Our target is the Hpt domain-containing protein from Hymenobacter: MLARGRVRQNASAPPAPPTTTTIMVFSSPHPAPEVPLYHFDRLGRLGQNPAVVREIKALFVQLVPGQVRELKLAVEAGEWLAAEQGAHSLKSMFGNLGMDEIVAQLRQVEDLARQGTDQRQQQLIVQAIDHTATVVAQCFTQDLQPAH
The starting binder is a nanobody: DVQLVESGGGLVQAGGSLRLSCAASGFTAKFYYMYWGRQAPGKGREWVSGITSGTSSTAYASSVKGRFTISRDNAKNTLYLQMNNLKPEDTALYYCVKVDLERLLFGDGDEDYEYWGQGTQVTVSS
Everything said here about structure or binding is computed; none of it has been measured in a laboratory.

The first candidate carries L105Y + D108E + Y113P, all in the binder's CDR3 loop (we number each chain straight through, not by an antibody scheme). In the starting design, our first incumbent, Leu105 sits among the target's Ile56, Leu59, Met93 and Leu97, and its backbone hydrogen-bonds Asn96. Asp108 hydrogen-bonds His88 and Ser92, and Tyr113 rests against Leu46. Grafting this trio onto the incumbent is predicted to loosen its grip drastically, so the incumbent stays. The model offers no trustworthy placement for the new side chains. Perhaps tyrosine is too bulky and polar for leucine's greasy pocket, but three substitutions together can't be untangled.

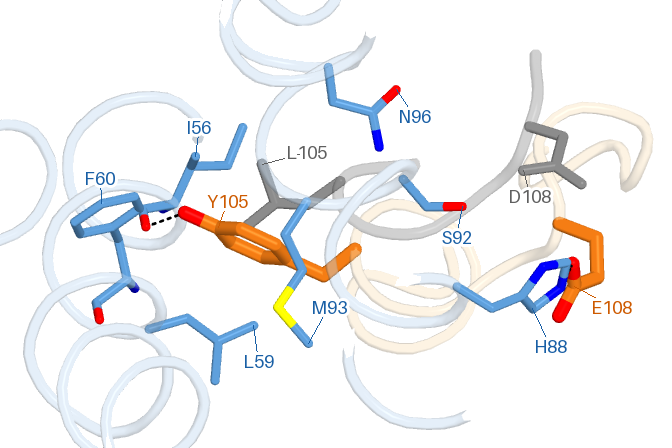
Close-up of L105Y and D108E, old side chains gray, new ones orange, with target residues including Ile56, Leu59, His88 and Met93 in blue. Only one of the repeated predictions is pictured each time, with dashes for its possible hydrogen bonds; the description keeps to bonds found in a majority of the models.

Next comes S53G + G107A. Ser53, in CDR2, hydrogen-bonds the target's Glu55 through both side chain and backbone. Gly107, in CDR3, has no side chain, but its backbone hydrogen-bonds Asn96. Here's my read on S53G + G107A: probably a severe loss in affinity, and the incumbent stays. No reliable pose emerges. Glycine at 53 can't offer a side-chain hydrogen bond to Glu55, which may be part of the cost; the share owed to Ala107 is unknown.

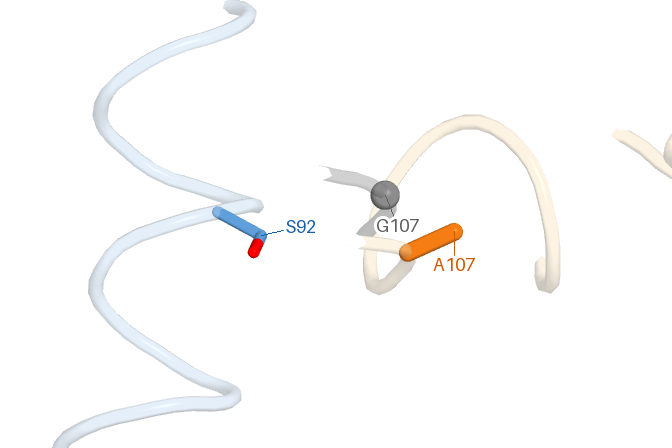
Close-up of G107A beside the target's Ser92.

Now G109S + D110L, further along CDR3. Neither Gly109 nor Asp110 makes a steady contact with the target. From what the model says, the pair likely diminishes binding, and we keep the incumbent. Ser109 and Leu110 find no steady contact either, though the whole pose shifts. The contacts don't explain this result, and it's better to say so than to invent a story.

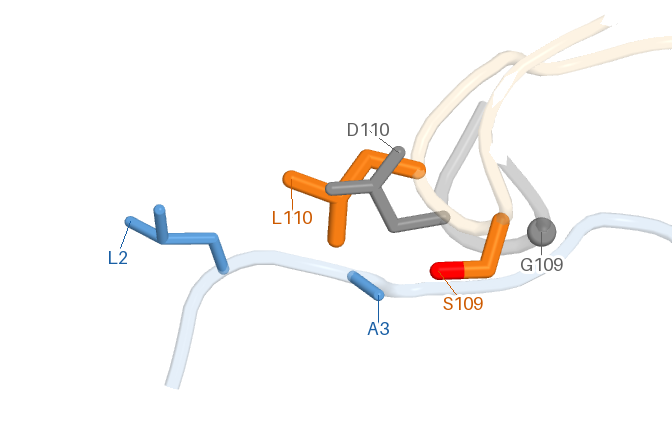
Close-up of G109S and D110L, with the old binder laid onto the new pose, near the target's Leu2 and Ala3.

The next candidate combines T52S + A59S + L105N. Thr52, in CDR2, packs against the target's Ala51 and Glu55; Ala59 only grazes Asn49; Leu105 fills the greasy pocket we met earlier. Following these substitutions, the binder is expected to bind the target far less tightly, so nothing is carried forward. The model can't place the variant with confidence. Asparagine is polar where the target offers Ile56, Leu59 and Met93, a plausible source of trouble, though not an isolated one.

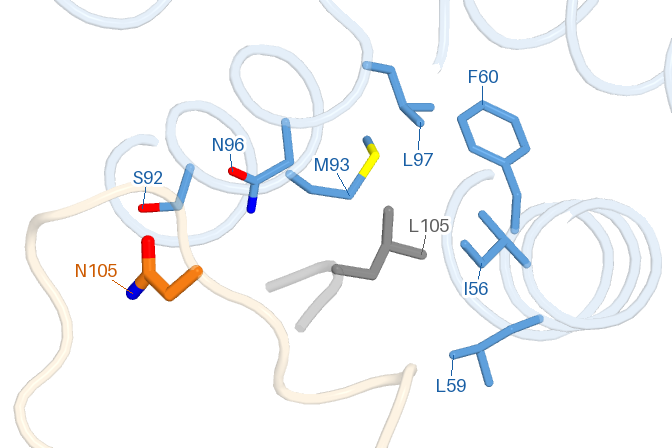
Close-up of L105N, the variant laid onto the earlier design's pose, among the target's Ile56, Leu59, Met93 and Asn96.

Consider S56G + L101V. Ser56, in CDR2, has no steady contact, while Leu101, in CDR3, packs on Glu55. By prediction, S56G + L101V is a gain for binding, and this candidate becomes the new incumbent. Val101 now touches Ile56 as well as Glu55. The pose also moves, bringing the binder's Phe31 (CDR1) against Ala58, Leu59 and Gln62, while Ser53 loses its backbone hydrogen bond and Glu102 leaves Leu63. The added greasy contact from Phe31 may help, but we can't say which substitution earned it.

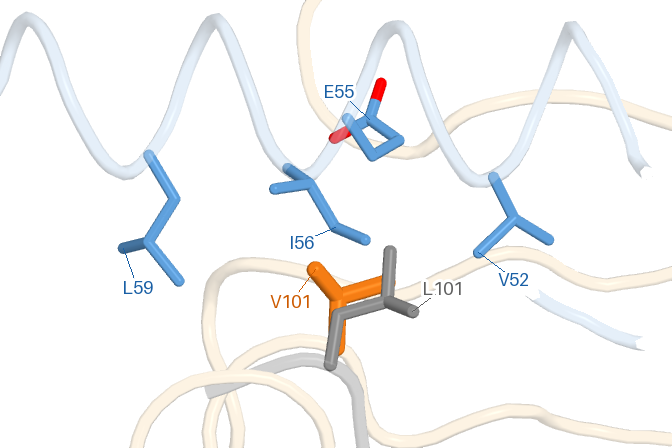
Close-up of L101V with the target's Val52, Glu55, Ile56 and Leu59.

On this incumbent, try F31Y + S53G + G54N. Phe31 has its new contacts with Ala58, Leu59 and Gln62; Ser53 hydrogen-bonds Glu55, and so does the backbone of Gly54. The model expects this variant to associate much less readily than the incumbent, which therefore stays. No dependable pose comes back. Tyrosine puts a polar hydroxyl on a ring that had been wholly greasy, and Gly53 again lacks a side chain for Glu55; either could matter.

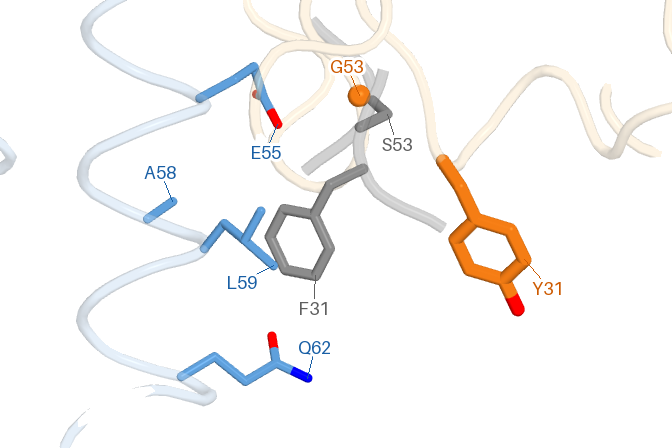
Close-up of F31Y and S53G, the variant laid onto the earlier design's pose, near the target's Glu55, Ala58, Leu59 and Gln62.

F31Y returns in F31Y + F106L + D112A. Phe106, in CDR3, packs on the target's Leu59, Val64, Gln67 and Met93, while Asp112 touches nothing steadily. Grafting the three onto the incumbent is predicted to loosen its grip badly, and we discard them. This time there is a pose to read. Tyr31 has no steady contact, Leu106 keeps only Met93, and Ala112 meets Arg4. Tyr33 and Tyr35 pick up hydrogen bonds to Asn49 and Arg45, yet these don't rescue the prediction. Leucine is smaller than phenylalanine and lacks its ring, which fits the thinner packing at 106.

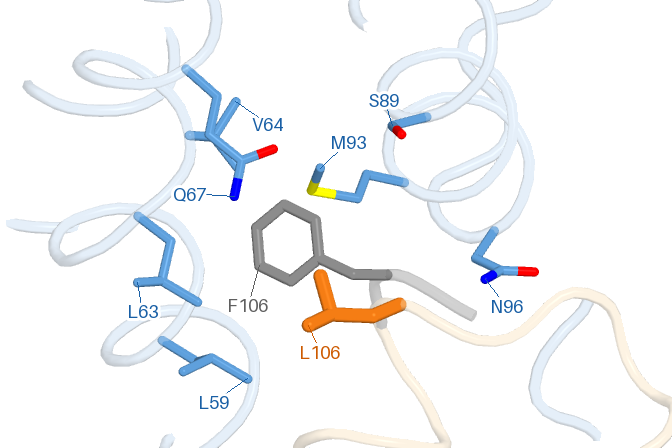
Close-up of F106L with target residues including Leu59, Val64, Gln67 and Met93.

Next, T52H + V101Y + G107T. Thr52 packs on Ala51 and Glu55 and hydrogen-bonds the latter; Val101 packs on Glu55 and Ile56; Gly107 offers its backbone to Asn96. Here's my read on T52H + V101Y + G107T: probably a heavy loss in affinity, with the incumbent unchanged. The model gives no pose worth interpreting. All three new side chains are larger than the old ones, so crowding is a reasonable suspicion, but only that.

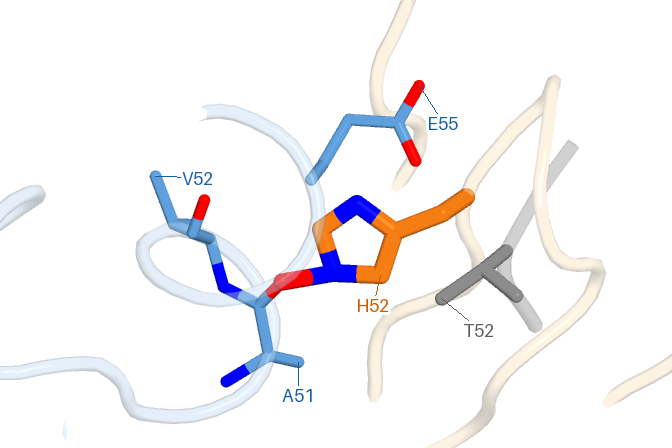
Close-up of T52H beside the target's Ala51, Val52 and Glu55.

Then F31Y + Y32N + G107L. Phe31 and Gly107 hold the contacts just described, and Tyr32, also in CDR1, makes only a marginal contact with Glu55. From what the model says, this set likely diminishes binding by a wide margin, so the incumbent survives. Again there is no firm pose. Phenylalanine's purely greasy ring may suit position 31 better than tyrosine's, though F31Y has never been tried alone.

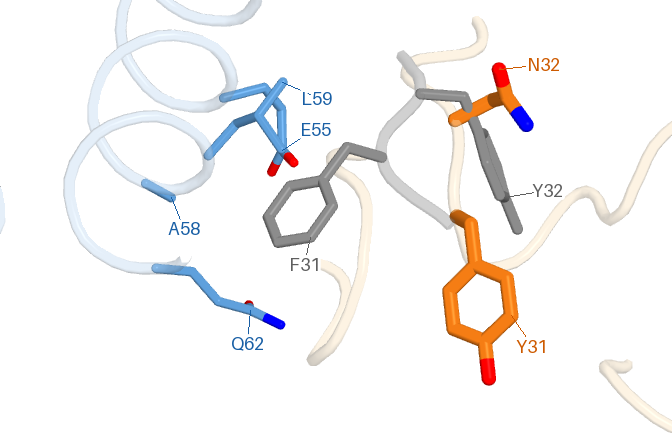
Close-up of F31Y and Y32N, the variant laid onto the earlier design's pose, near the target's Glu55, Ala58, Leu59 and Gln62.

V101L + D112P restores the starting leucine at 101 and puts proline at 112, where aspartate has no steady contact. Val101 had been touching Glu55 and Ile56. Following V101L + D112P, this binder is expected to bind the target more tightly, and it becomes the incumbent. Leu101 keeps Glu55 but not Ile56, and Pro112 touches nothing steadily. With a shift in pose, Phe31 adds Glu55 and Leu63 to its neighbors. Proline stiffens a backbone, which might help CDR3 hold its shape; the contacts alone can't confirm that.

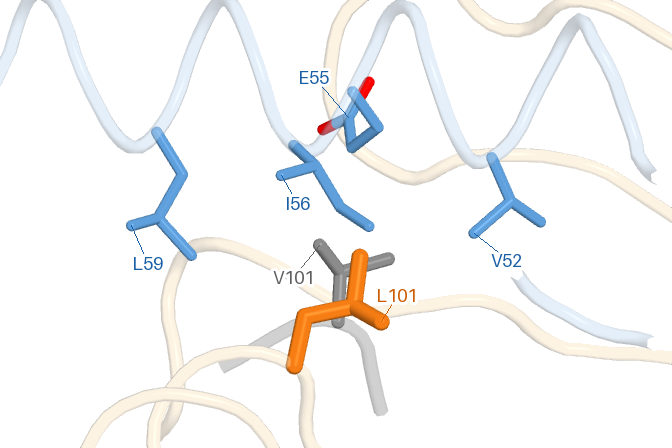
Close-up of V101L with the target's Val52, Glu55, Ile56 and Leu59.

The next candidate is F31L + L101Y + E102F. Phe31 now spans Glu55, Ala58, Leu59, Gln62 and Leu63; Leu101 packs on Glu55; Glu102, in CDR3, packs on Leu63. By prediction, the trio is a major loss for binding, and the incumbent stays. No trustworthy pose is available. Leucine is greasy but has no aromatic ring, so greasiness alone may not satisfy position 31. The other two substitutions could equally be to blame.

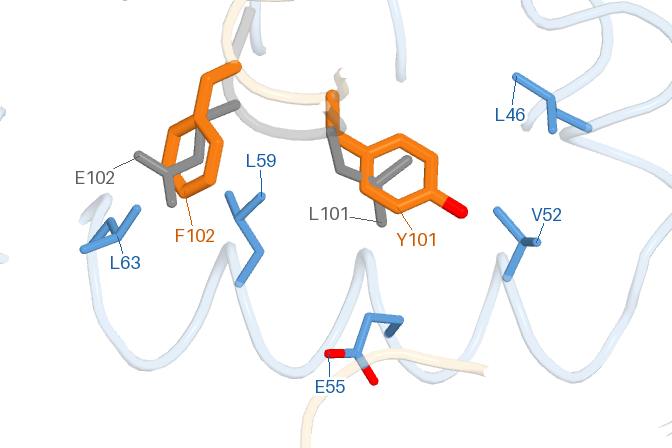
Close-up of L101Y and E102F, the variant laid onto the earlier design's pose, near the target's Leu46, Glu55, Leu59 and Leu63.

T52Y + L105V tests two familiar positions. Thr52 packs on Ala51 and Glu55. Leu105 is now buried among Leu43, Ile56, Leu59, Met93 and Asn96, with backbone hydrogen bonds linking it to Met93 and Asn96. The model expects this variant to associate far less readily than the incumbent, so neither substitution is kept. Its pose can't be trusted. Valine is greasy but shorter than leucine and may underfill the pocket, while tyrosine is much larger than threonine.

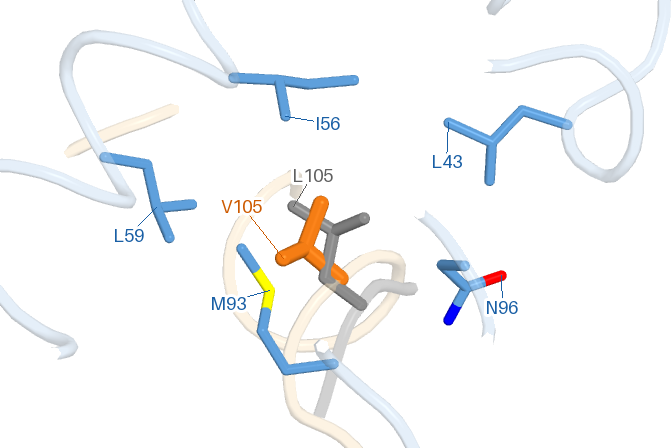
Close-up of L105V, the variant laid onto the earlier design's pose, among the target's Leu43, Ile56, Leu59, Met93 and Asn96.

Now E102W + L104I. Glu102 packs on Leu63; Leu104 packs on Leu43 and hydrogen-bonds Asn96 through its backbone. Grafting the pair onto the incumbent is predicted to loosen its grip severely, and the incumbent stands. Once more, no confident placement. Isoleucine has leucine's size but a different branching, and tryptophan is far bulkier than glutamate, so a problem of shape is possible at either site.

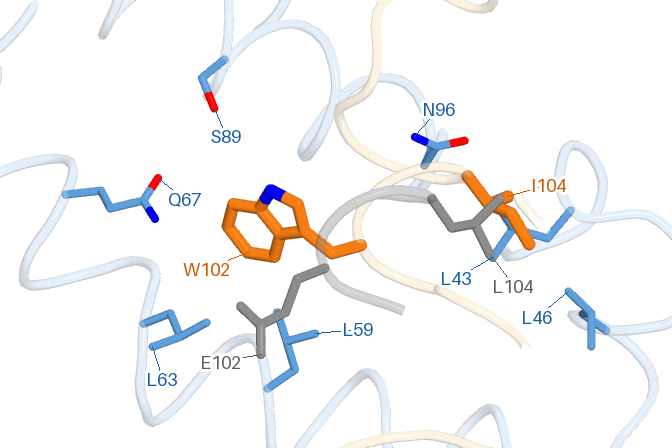
Close-up of E102W and L104I, the variant laid onto the earlier design's pose, near the target's Leu43, Leu59, Leu63 and Asn96.

F31N + L105M is more instructive. Phe31 has its five neighbors from Glu55 to Leu63, and Leu105 its full pocket. Here's my read on F31N + L105M: probably a very large loss in affinity, so the incumbent stays. Met105 reproduces every contact Leu105 had, backbone hydrogen bonds included, whereas Asn31 touches nothing steadily. That points toward position 31, where a small polar side chain replaces a large greasy one, but it isn't proof, since the pose shifts too.

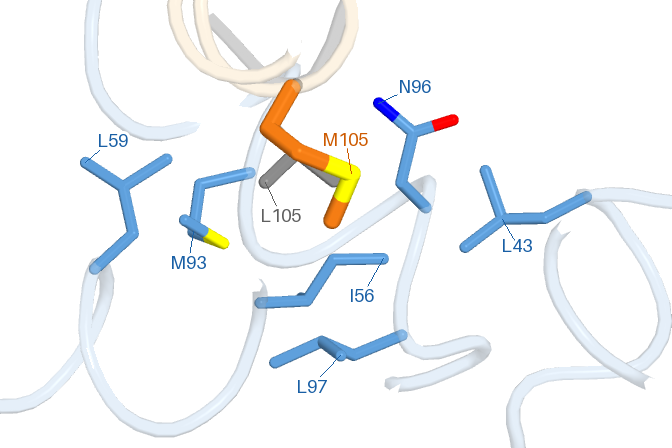
Close-up of L105M among the target's Leu43, Ile56, Leu59, Met93 and Asn96.

Y33I + S57M + V99I spreads over all three loops. Tyr33 packs on Leu46 and Val52 and hydrogen-bonds Asn49; Ser57 and Val99 only brush Ala51 and Leu46. From what the model says, the set likely enhances binding, and it becomes the incumbent. Ile33 keeps only Val52, but Met57 lies across Ala51 and Arg54, and Ile99 packs more fully on Leu46. Methionine's longer, greasy side chain can reach what serine could not, a likely but unisolated contribution.

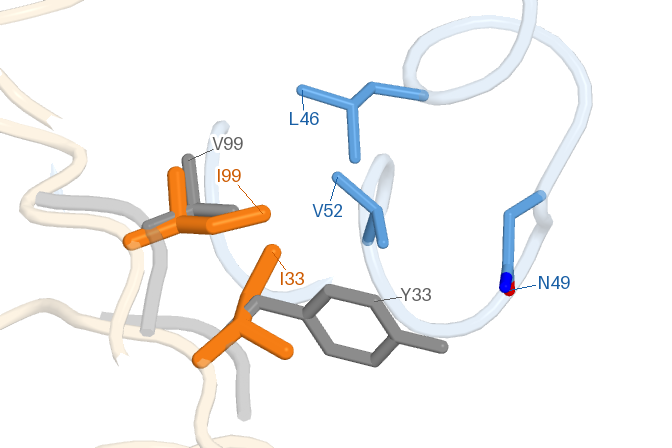
Close-up of Y33I and V99I with the target's Leu46, Asn49 and Val52.

The following candidate, I33Y + G54V + I99V, undoes two of those substitutions and adds a new one. Ile33 packs on Val52, Ile99 on Leu46, and Gly54 hydrogen-bonds Glu55 through its backbone. Following I33Y + G54V + I99V, this binder is expected to bind the target more tightly, and it takes over as incumbent. Tyr33 recovers Leu46 and its hydrogen bond to Asn49, Val54 keeps the backbone bond, and Val99 goes back to a glancing touch. Tyrosine can pair greasy packing with a hydrogen bond, which isoleucine cannot, so its return may help.

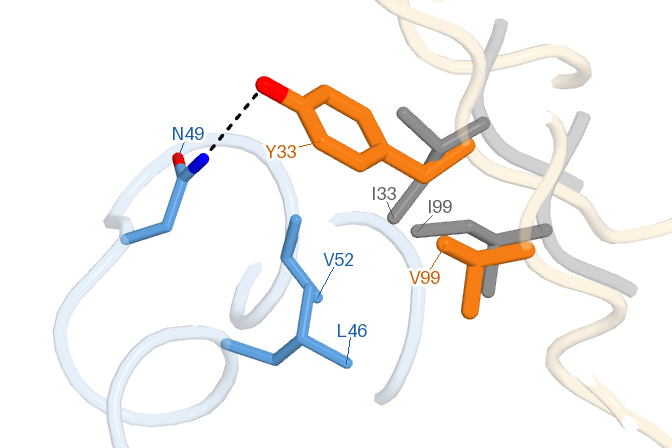
Close-up of I33Y and I99V with the target's Leu46, Asn49 and Val52.

F31K + M57E brings charge to two greasy positions. Phe31 has its five neighbors, and Met57 packs on Ala51 and Arg54. By prediction, F31K + M57E is a steep loss for binding, and the incumbent stays. Yet the new contacts look respectable: Lys31 packs on Leu59 and hydrogen-bonds Gln62, and Glu57 forms a salt bridge with Arg54. Those polar gains apparently don't repay the lost greasy packing.

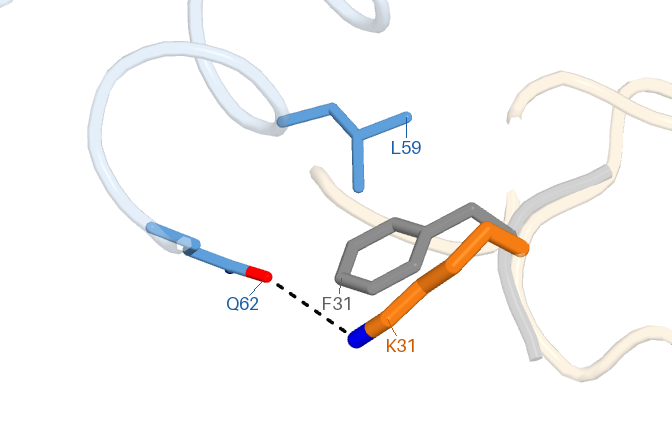
Close-up of F31K, the old binder laid onto the new pose, with the target's Leu59 and Gln62.

Last, F31I + S53N + V54Y. Phe31 is as before, Ser53 hydrogen-bonds Glu55, and Val54 does so through its backbone. The model expects this variant to associate much less readily than the incumbent, which is kept. Ile31 retains only Glu55 and Leu59. Asn53 reaches Glu55 through its backbone instead, and Tyr54 gains Ala58 and Gln62, while Lys30 loses its hydrogen bond to Gln62. Isoleucine, smaller and without a ring, covers less of the patch, and Tyr54's extra contacts don't make up for it.

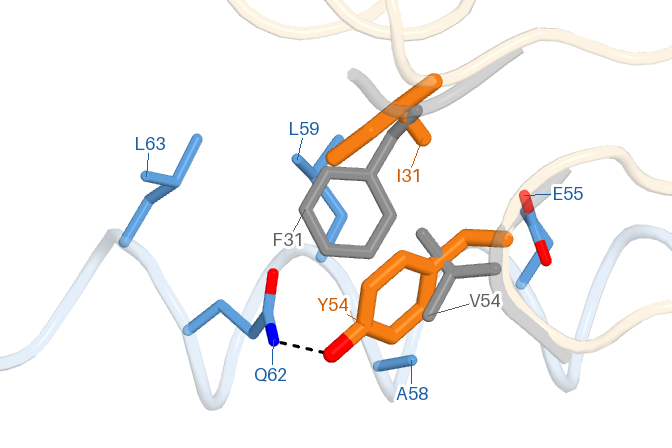
Close-up of F31I and V54Y with the target's Glu55, Ala58, Leu59, Gln62 and Leu63.

The best design is therefore the incumbent from I33Y + G54V + I99V. It differs from the start by G54V, S56G, S57M and D112P, and is predicted to bind far better: DVQLVESGGGLVQAGGSLRLSCAASGFTAKFYYMYWGRQAPGKGREWVSGITSVTGMTAYASSVKGRFTISRDNAKNTLYLQMNNLKPEDTALYYCVKVDLERLLFGDGDEPYEYWGQGTQVTVSS

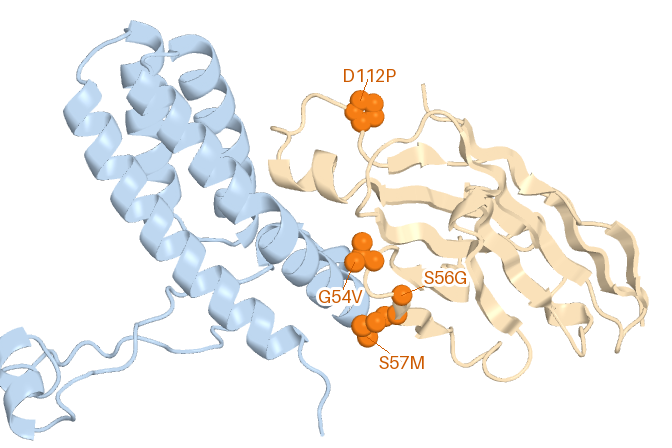
The whole final complex, target pale blue and binder pale orange, with the side chains that differ from the start as orange spheres.

What does this target want? The predictions favor a large, purely greasy aromatic at 31, lying over Ala58, Leu59 and Leu63: every candidate replacing Phe31, with Tyr, Leu, Asn, Lys or Ile, fared far worse, though always in company. They favor leucine at 105, in the pocket of Leu43, Ile56, Leu59 and Met93; Tyr, Asn and Val all appeared in failing sets, and Met remains unresolved. Phe106 and Leu104 are best left alone on the same evidence.

Around Glu55, keep the small hydrogen-bonding Thr52 and Ser53. Position 54 accepts valine while its backbone holds Glu55, and a greasy, reaching methionine at 57 looks favorable. Tyr33 is a sensible choice, but Ile33 also sat in an improving set. Leucine and valine both served at 101; tyrosine appeared only in failures. Keep Gly107, whose backbone bonds the target, and Asp108, near His88. Gly56 and Pro112 came with gains but touch nothing steadily, so treat them as possible helpers with loop shape. Above all, avoid trading greasy cover for polar or charged contacts at 31, and be wary of bulk at 52, 102 and 107.